# Editing an antibody Fv against tyrosyl-tRNA synthase

An arginine stands out on a helix of the target, tyrosyl-tRNA synthase from Mycobacteriales. The starting antibody meets it with an aspartate for its charge and a phenylalanine that packs alongside. Every structure below, and every gain, loss or tie, is a computational estimate rather than a measurement.

Target: MRETTVAELKPGSPDGIVDLLVASGLSASKGAARRTIHEGGVSVNNIRVDNEEWVPQSSDFLHGRWLVLRRGKRSIAGVERIG

Starting Fv: VH: QVQLQESGAELVRPGASVKLSCKASGYTSTSYFMNWVKQRPGQGLEWIGNIYVKNDRINYNQKFKDKATLTVDKSSNTAYIQLSSPTSEDSAVYYCTRFDDDLQYWGQGTTLTVSA VL: DIQLTQSPALMSASPGEKVTMTCSASSSVFDIYWYQQKPRSSPKPWIYLTSNLVSGVPARFSGSGSGTSYSLTISSMEAEDAATYYCQQETTFPLTFGGGTKLELK

Structure prediction before any mutation:
Amino acid sequence: MRETTVAELKPGSPDGIVDLLVASGLSASKGAARRTIHEGGVSVNNIRVDNEEWVPQSSDFLHGRWLVLRRGKRSIAGVERIG
Amino acid sequence: QVQLQESGAELVRPGASVKLSCKASGYTSTSYFMNWVKQRPGQGLEWIGNIYVKNDRINYNQKFKDKATLTVDKSSNTAYIQLSSPTSEDSAVYYCTRFDDDLQYWGQGTTLTVSA
Amino acid sequence: DIQLTQSPALMSASPGEKVTMTCSASSSVFDIYWYQQKPRSSPKPWIYLTSNLVSGVPARFSGSGSGTSYSLTISSMEAEDAATYYCQQETTFPLTFGGGTKLELK
Repeated sequence: MRETTVAELKPGSPDGIVDLLVASGLSASKGAARRTIHEGGVSVNNIRVDNEEWVPQSSDFLHGRWLVLRRGKRSIAGVERIG
Repeated sequence: QVQLQESGAELVRPGASVKLSCKASGYTSTSYFMNWVKQRPGQGLEWIGNIYVKNDRINYNQKFKDKATLTVDKSSNTAYIQLSSPTSEDSAVYYCTRFDDDLQYWGQGTTLTVSA
Repeated sequence: DIQLTQSPALMSASPGEKVTMTCSASSSVFDIYWYQQKPRSSPKPWIYLTSNLVSGVPARFSGSGSGTSYSLTISSMEAEDAATYYCQQETTFPLTFGGGTKLELK
């Protein structure tokens, strides 16, 4: 199982799910990220995300710090809220 | 208008490290990849790797992992590729390019010649 | 790694002929991108997301396909279409290009 640390998410700045997928290395491109979302292959904290416009809120972060991204069955990354 | 301006042609001796640059203009966001692509004379296109400018995450083609080092200077919007221990196999045109959504921009290429 | 195999490697066509070239992927991809390259020039984006023409590309060009099988078609060859065409995938790392199809004017 692999996890990736991602740079900070600024308050008010939209780092949406597409951006998070490519910034974490789970998706090779934004196009691939969008297609995987539409095919139902993306979840955050074990909850499927099927809207490519989804943006994490403060309450989505585990322990105020982490999102767990999944792409398909075997690809996983951690996104850290730094700061 | 997005433009990618690459550094000029380089002639280097084998083993003399070389660093090529690609300055991006017209961008207002860091949410994009800068890619590097190699083309040897008479051959096709090879993807070397990319860097996601927002978080400096680098994705290398494993073939180039020990040859190329990708960096970006956000303050100048300039991406770099450094080639270690160049040999004649590294003589090629190097393109920087943005493959991001529907926005596809290519630099004009930098010719690198590694002499004897 | 997803291998892209372009066929044929070399072809020629007379003005007015229909041209079709293929790009086969070793496993399924979401989309294929096409580039046109002429001697001593950088590759030019030509078709994106399988079937969308880049602005300025003549309407005689089209792209199609899905899964592992994709094609670029020129409905009626023009002299200016002589070039090498590359396909490319961005579905998985590493990003890969096909080996190219060189199209010559007969």

The arginine is Arg35. Target residues carry no prefix, H: and L: mark the binder's heavy and light chains, and numbering is sequential along each chain. Each mutant is built on and compared with the reference, the best design so far.

## 1. H:N59S and L:E90K

With H:N59S and L:E90K, the binder is predicted to bind more avidly. Position H:59 has no lasting contact either way, and L:Lys90 keeps the glutamate's packing and backbone hydrogen bond with Ser29. Elsewhere, hydrogen bonds form from H:Ser31 to Asp19 and from H:Asp101 to the Gly31 backbone, while H:Arg57 loses one to Ser24. The benefit may be indirect, and neither edit can claim it alone. Both enter the reference.

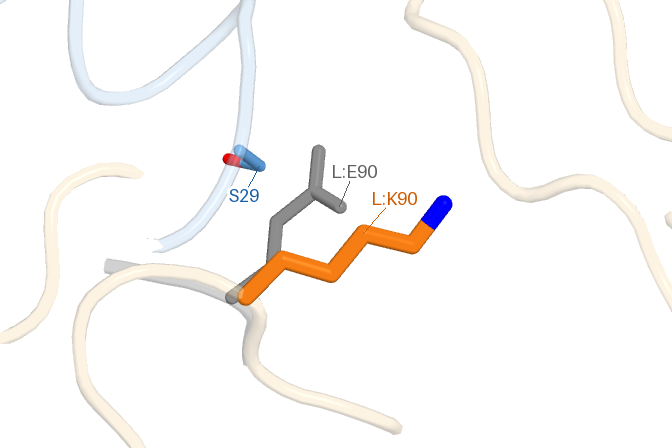
L:E90K beside Ser29, with the old side chain gray, the new one orange and the target blue. Only one of the repeated predictions is pictured each time, with dashes for its possible hydrogen bonds; the text goes by what most predictions agree on, which may be fewer bonds.

## 2. L:F93M and L:L95Y

Versus the reference, the L:F93M and L:L95Y mutant is computed to bind far worse. Beforehand, L:Phe93 rests on Ala28 and L:Leu95 grazes it. The mutant cannot be placed reliably, so losing a flat ring or crowding this small alanine are only possible causes.

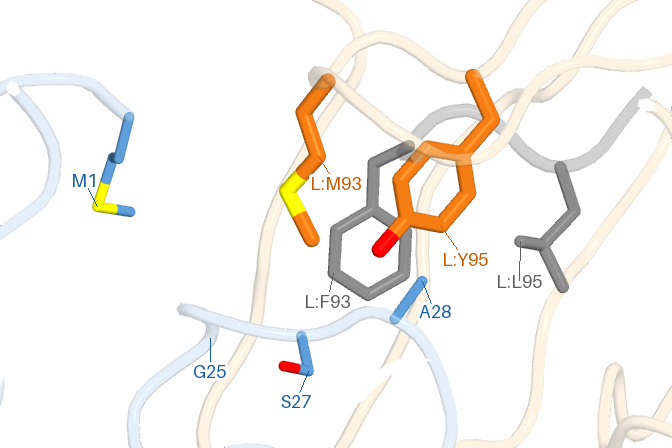
L:F93M and L:L95Y with Gly25, Ser27 and Ala28.

## 3. H:Y52M and L:K90L

In predicted binding, H:Y52M and L:K90L make the binder far inferior to the reference. H:Tyr52 hydrogen-bonds to Asp19 and lies against Asp19, Val22 and Ala23, while L:Lys90 meets Ser29. Methionine offers neither ring nor hydroxyl, a plausible cost, but no dependable complex emerges and the leucine may also contribute.

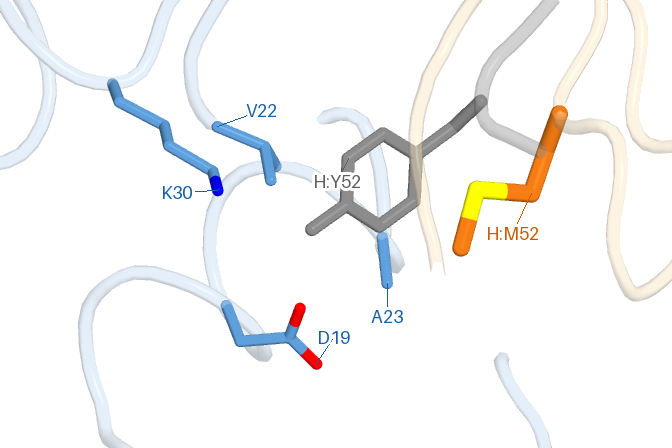
H:Y52M laid onto the earlier pose, with Asp19, Val22, Ala23 and Lys30.

## 4. H:D101V

With H:D101V, the binder is expected to bind far less avidly. The aspartate forms a salt bridge with Arg34 and a hydrogen bond to the Gly31 backbone. A valine side chain can make neither, which probably explains the drop, although the mutant's placement is uncertain.

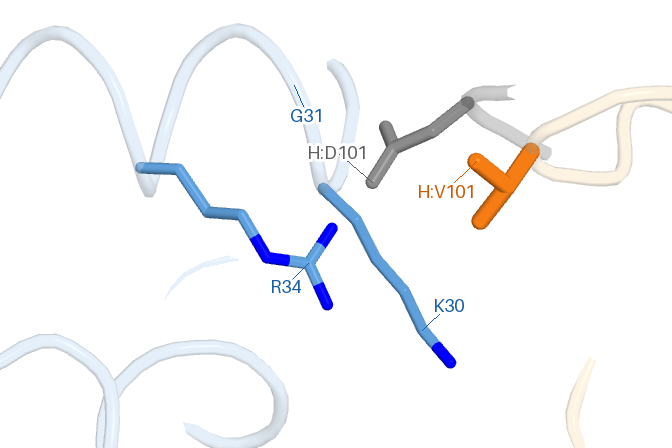
H:D101V with Lys30, Gly31 and Arg34.

## 5. H:N55I and L:T91S

Against the reference, H:N55I with L:T91S binds worse in the model. Isoleucine still touches Ala23 but loses asparagine's hydrogen bond to its backbone, which H:Arg57 takes up. L:Ser91, like threonine, only brushes Ala28 and Ala32. Both H:Ser31 and H:Tyr52 let go of Asp19, a possible source of the loss.

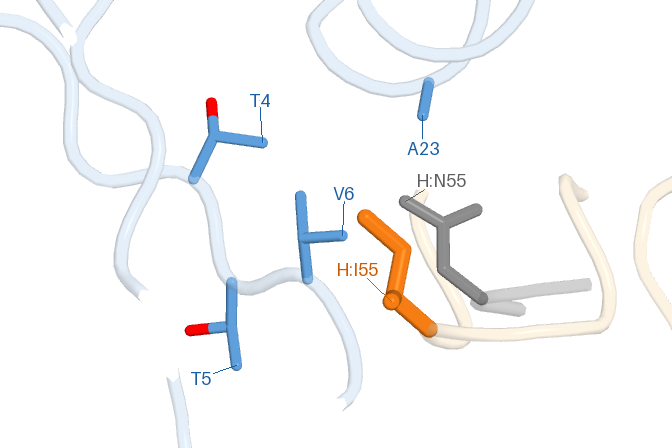
H:N55I with Thr5, Val6 and Ala23.

## 6. H:N55F and H:D56Q

For computed binding, H:N55F and H:D56Q leave the binder inferior to the reference. Phenylalanine gives up the Ala23 hydrogen bond and lies against Val6 and Ala23, while H:56 stays out of steady contact. H:Ser31 loses its bond to Lys30, and both hydrogen bonds to Asp19 vanish again, suggesting that the neighbouring polar contacts are disturbed.

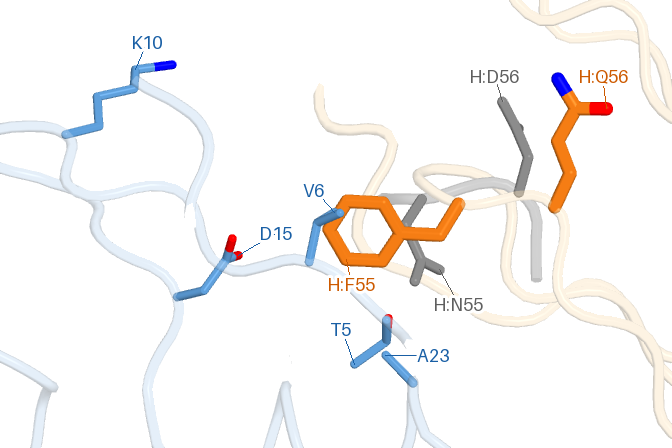
H:N55F and H:D56Q with Val6, Lys10, Asp15 and Ala23.

## 7. H:K54P and H:N55F

With H:K54P and H:N55F, the modelled binder holds the target more avidly. Proline trades lysine's salt bridges with Asp15 and Asp19 for packing against Pro14. H:Phe55 replaces asparagine's hydrogen bond with broad contact across Glu8, Leu9, Pro14 and Ala23, and the hydrogen bonds to Asp19 survive.

The same phenylalanine appears in mutant 6, so its value seems to depend on its neighbours. Proline restricts the backbone and may steer the ring onto this largely nonpolar patch. Both edits enter the reference.

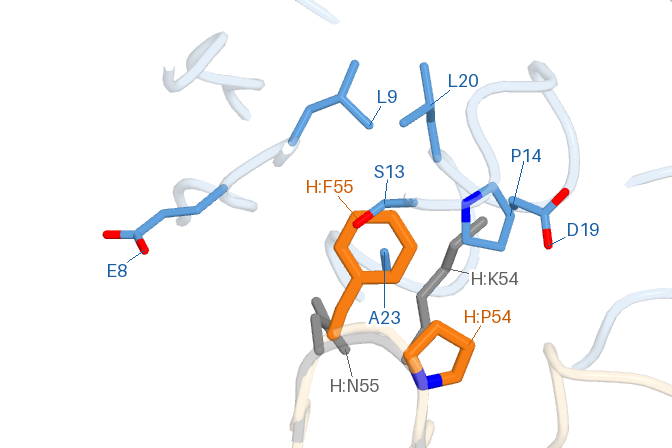
H:K54P and H:N55F with Glu8, Leu9, Pro14 and Ala23.

## 8. L:T92S

Versus the reference, L:T92S is predicted to bind about equally well. Either residue only skims Ala28, so threonine's methyl group apparently adds little. L:Phe93 gains contact with Gly25, and H:Ser31 loses contact with Pro14. The reference keeps threonine.

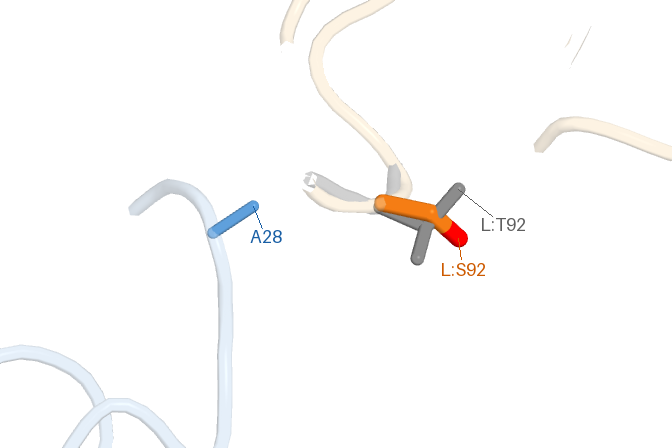
L:T92S beside Ala28.

## 9. H:R57Y and L:F30Y

In expected affinity, H:R57Y and L:F30Y put the binder below the reference. H:Tyr57 reaches Thr5 but lacks the hydrogen bond to the Ser24 backbone, which arginine has by now regained. L:Tyr30 adds hydrogen bonds to Thr36 and Glu39, yet its backbone no longer bonds to Arg35. The lost bonds may outweigh the new contacts, though neither edit is tested alone.

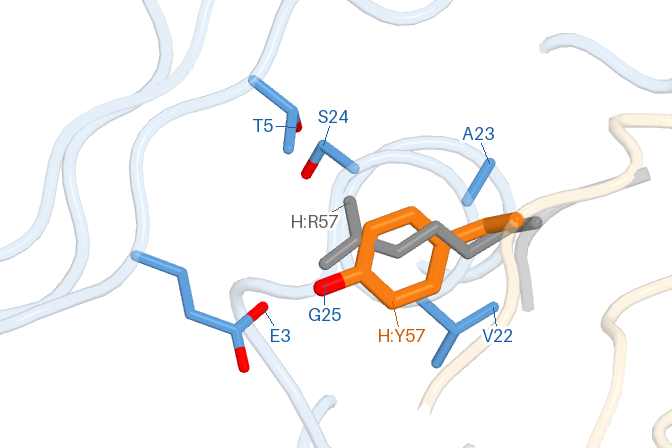
H:R57Y with Thr5, Ala23, Ser24 and Gly25.

## 10. H:F33Y

With H:F33Y, the binder is computed to bind far less avidly. The ring stays against Val22 and Ser29 and gains a hydrogen bond to the Ala28 backbone, while H:Ser31 loses its Pro14 contact and its backbone bond to Lys30. Fitting a hydroxyl here may cost hydration or shift the loop, but the contacts do not explain so large a drop.

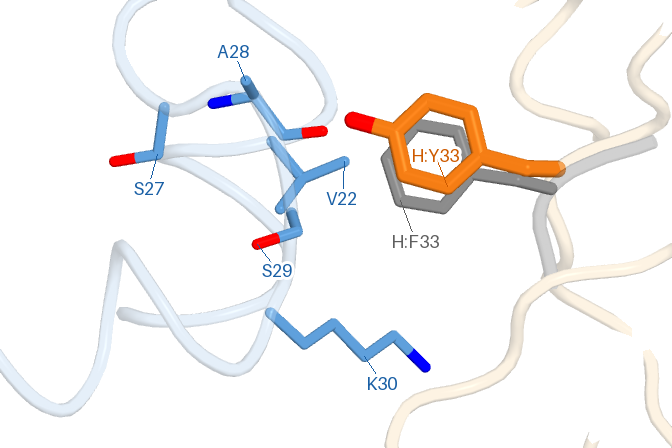
H:F33Y with Val22, Ala28, Ser29 and Lys30.

## 11. H:F99E

Compared with the reference, H:F99E is predicted to bind better. Neither residue makes lasting contact with the target. Elsewhere, H:Phe55 reaches Leu20 and H:Phe33 leaves Ser29. An extra negative charge may suit a site bearing Lys30, Arg34 and Arg35, but no direct contact establishes this. The edit enters the reference.

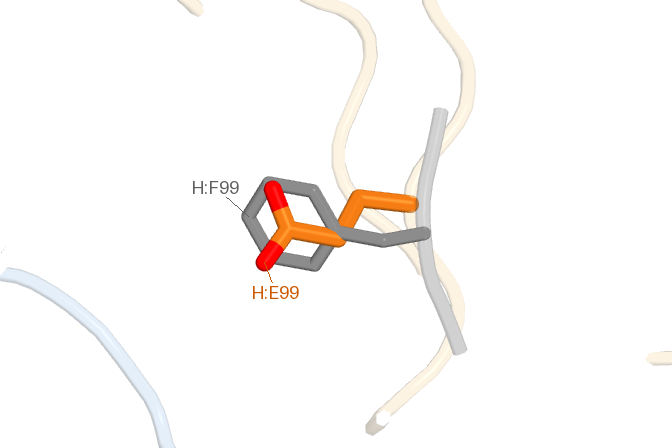
H:F99E, with no target residue close enough to draw.

## 12. L:F30P

In modelled binding, L:F30P makes the binder far inferior to the reference. Phenylalanine covers Ala32 and Arg35, and its backbone hydrogen-bonds to Arg35. Proline retains only the Arg35 packing, and H:Phe55 also slips from Glu8 and Leu20. Removing the aromatic ring and constraining the backbone probably both hurt.

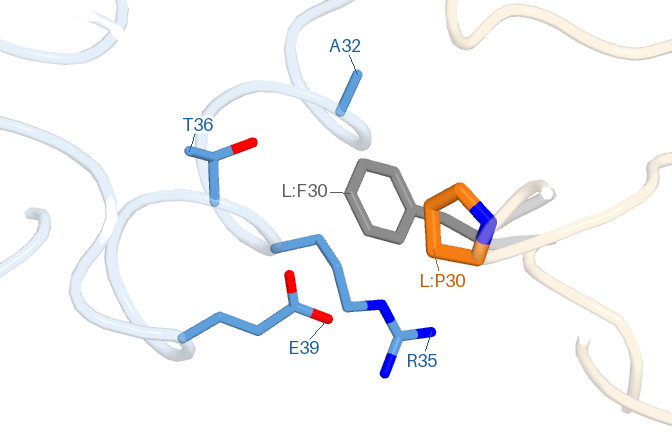
L:F30P with Ala32, Arg35, Thr36 and Glu39.

## 13. H:Y52S and H:R57S

With H:Y52S and H:R57S, the binder is expected to bind less avidly. H:Ser52 scarcely reaches Val22, giving up tyrosine's Asp19 hydrogen bond and its packing with Val22, Ala23 and Lys30. H:Ser57 bonds to the backbone of Ala23 instead of Ser24, and H:Phe55 leaves Glu8, Leu9 and Leu20 for Asp19. The serines seem too short to preserve the fit.

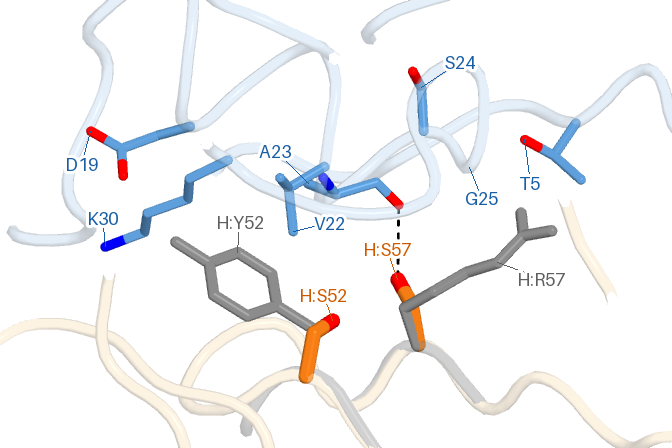
H:Y52S and H:R57S with Asp19, Val22, Ala23 and Ser24.

## 14. H:P54T and H:R57Y

Versus the reference, H:P54T with H:R57Y is computed to bind far worse. Threonine still meets Pro14, while tyrosine covers Ala23, Ser24 and Gly25 but again lacks the Ser24 hydrogen bond. Lys30 switches its hydrogen bonding from H:Ser31 to H:Tyr52, and H:Phe55 leaves Glu8. A more flexible loop may compound the loss of arginine.

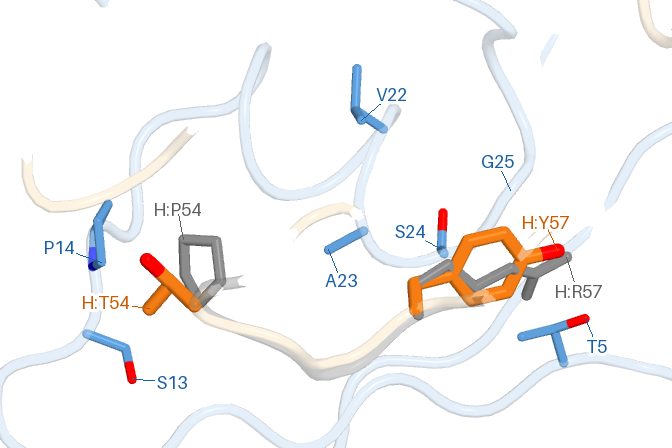
H:P54T and H:R57Y with Pro14, Ala23, Ser24 and Gly25.

## 15. H:S31T

In predicted binding, H:S31T leaves the binder roughly on par with the reference. Threonine exchanges serine's hydrogen bonds to Asp19 and Lys30 for contact with Pro14. Those bonds thus appear replaceable, which cautions against blaming earlier losses on them alone. The reference keeps serine.

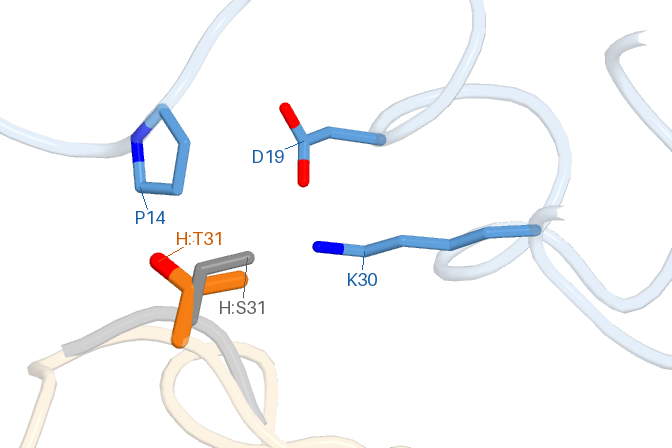
H:S31T with Pro14, Asp19 and Lys30.

## What the target wants

The best design is mutant 11, carrying H:K54P, H:N55F, H:N59S, H:F99E and L:E90K. It is predicted to bind far better than the start, with a confidently modelled interface.

Final Fv: VH: QVQLQESGAELVRPGASVKLSCKASGYTSTSYFMNWVKQRPGQGLEWIGNIYVPFDRISYNQKFKDKATLTVDKSSNTAYIQLSSPTSEDSAVYYCTREDDDLQYWGQGTTLTVSA VL: DIQLTQSPALMSASPGEKVTMTCSASSSVFDIYWYQQKPRSSPKPWIYLTSNLVSGVPARFSGSGSGTSYSLTISSMEAEDAATYYCQQKTTFPLTFGGGTKLELK

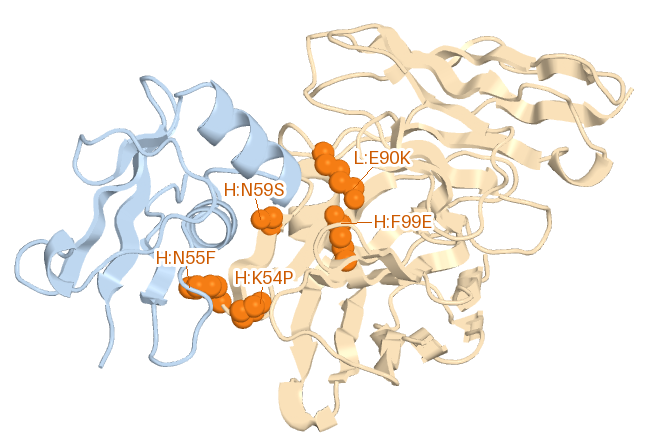
The final complex, with the target pale blue, the binder pale orange and the changed side chains as orange spheres.

The predictions favor aromatic rings over the site's nonpolar surfaces: H:Phe33 on Val22, L:Phe30 on Ala32 and Arg35, and L:Phe93 on Gly25 and Ala28. H:Pro54 and H:Phe55 are favored as a pair, covering Leu9, Pro14, Leu20 and Ala23.

Among polar contacts, they favor H:Asp101 opposite Arg34, H:Tyr52 bonded to Asp19 and H:Arg57 bonded to the Ser24 backbone, though the last two are only edited alongside other positions. L:Asp31 pairs with Arg35 but is untested. Glutamate is preferred to phenylalanine at H:99 without direct contact, and either serine or threonine serves at H:31 and L:92.

The predictions argue against removing the acid at H:101, replacing the contacting rings with nonaromatic side chains, or adding a hydroxyl at H:33, even though it makes a new hydrogen bond.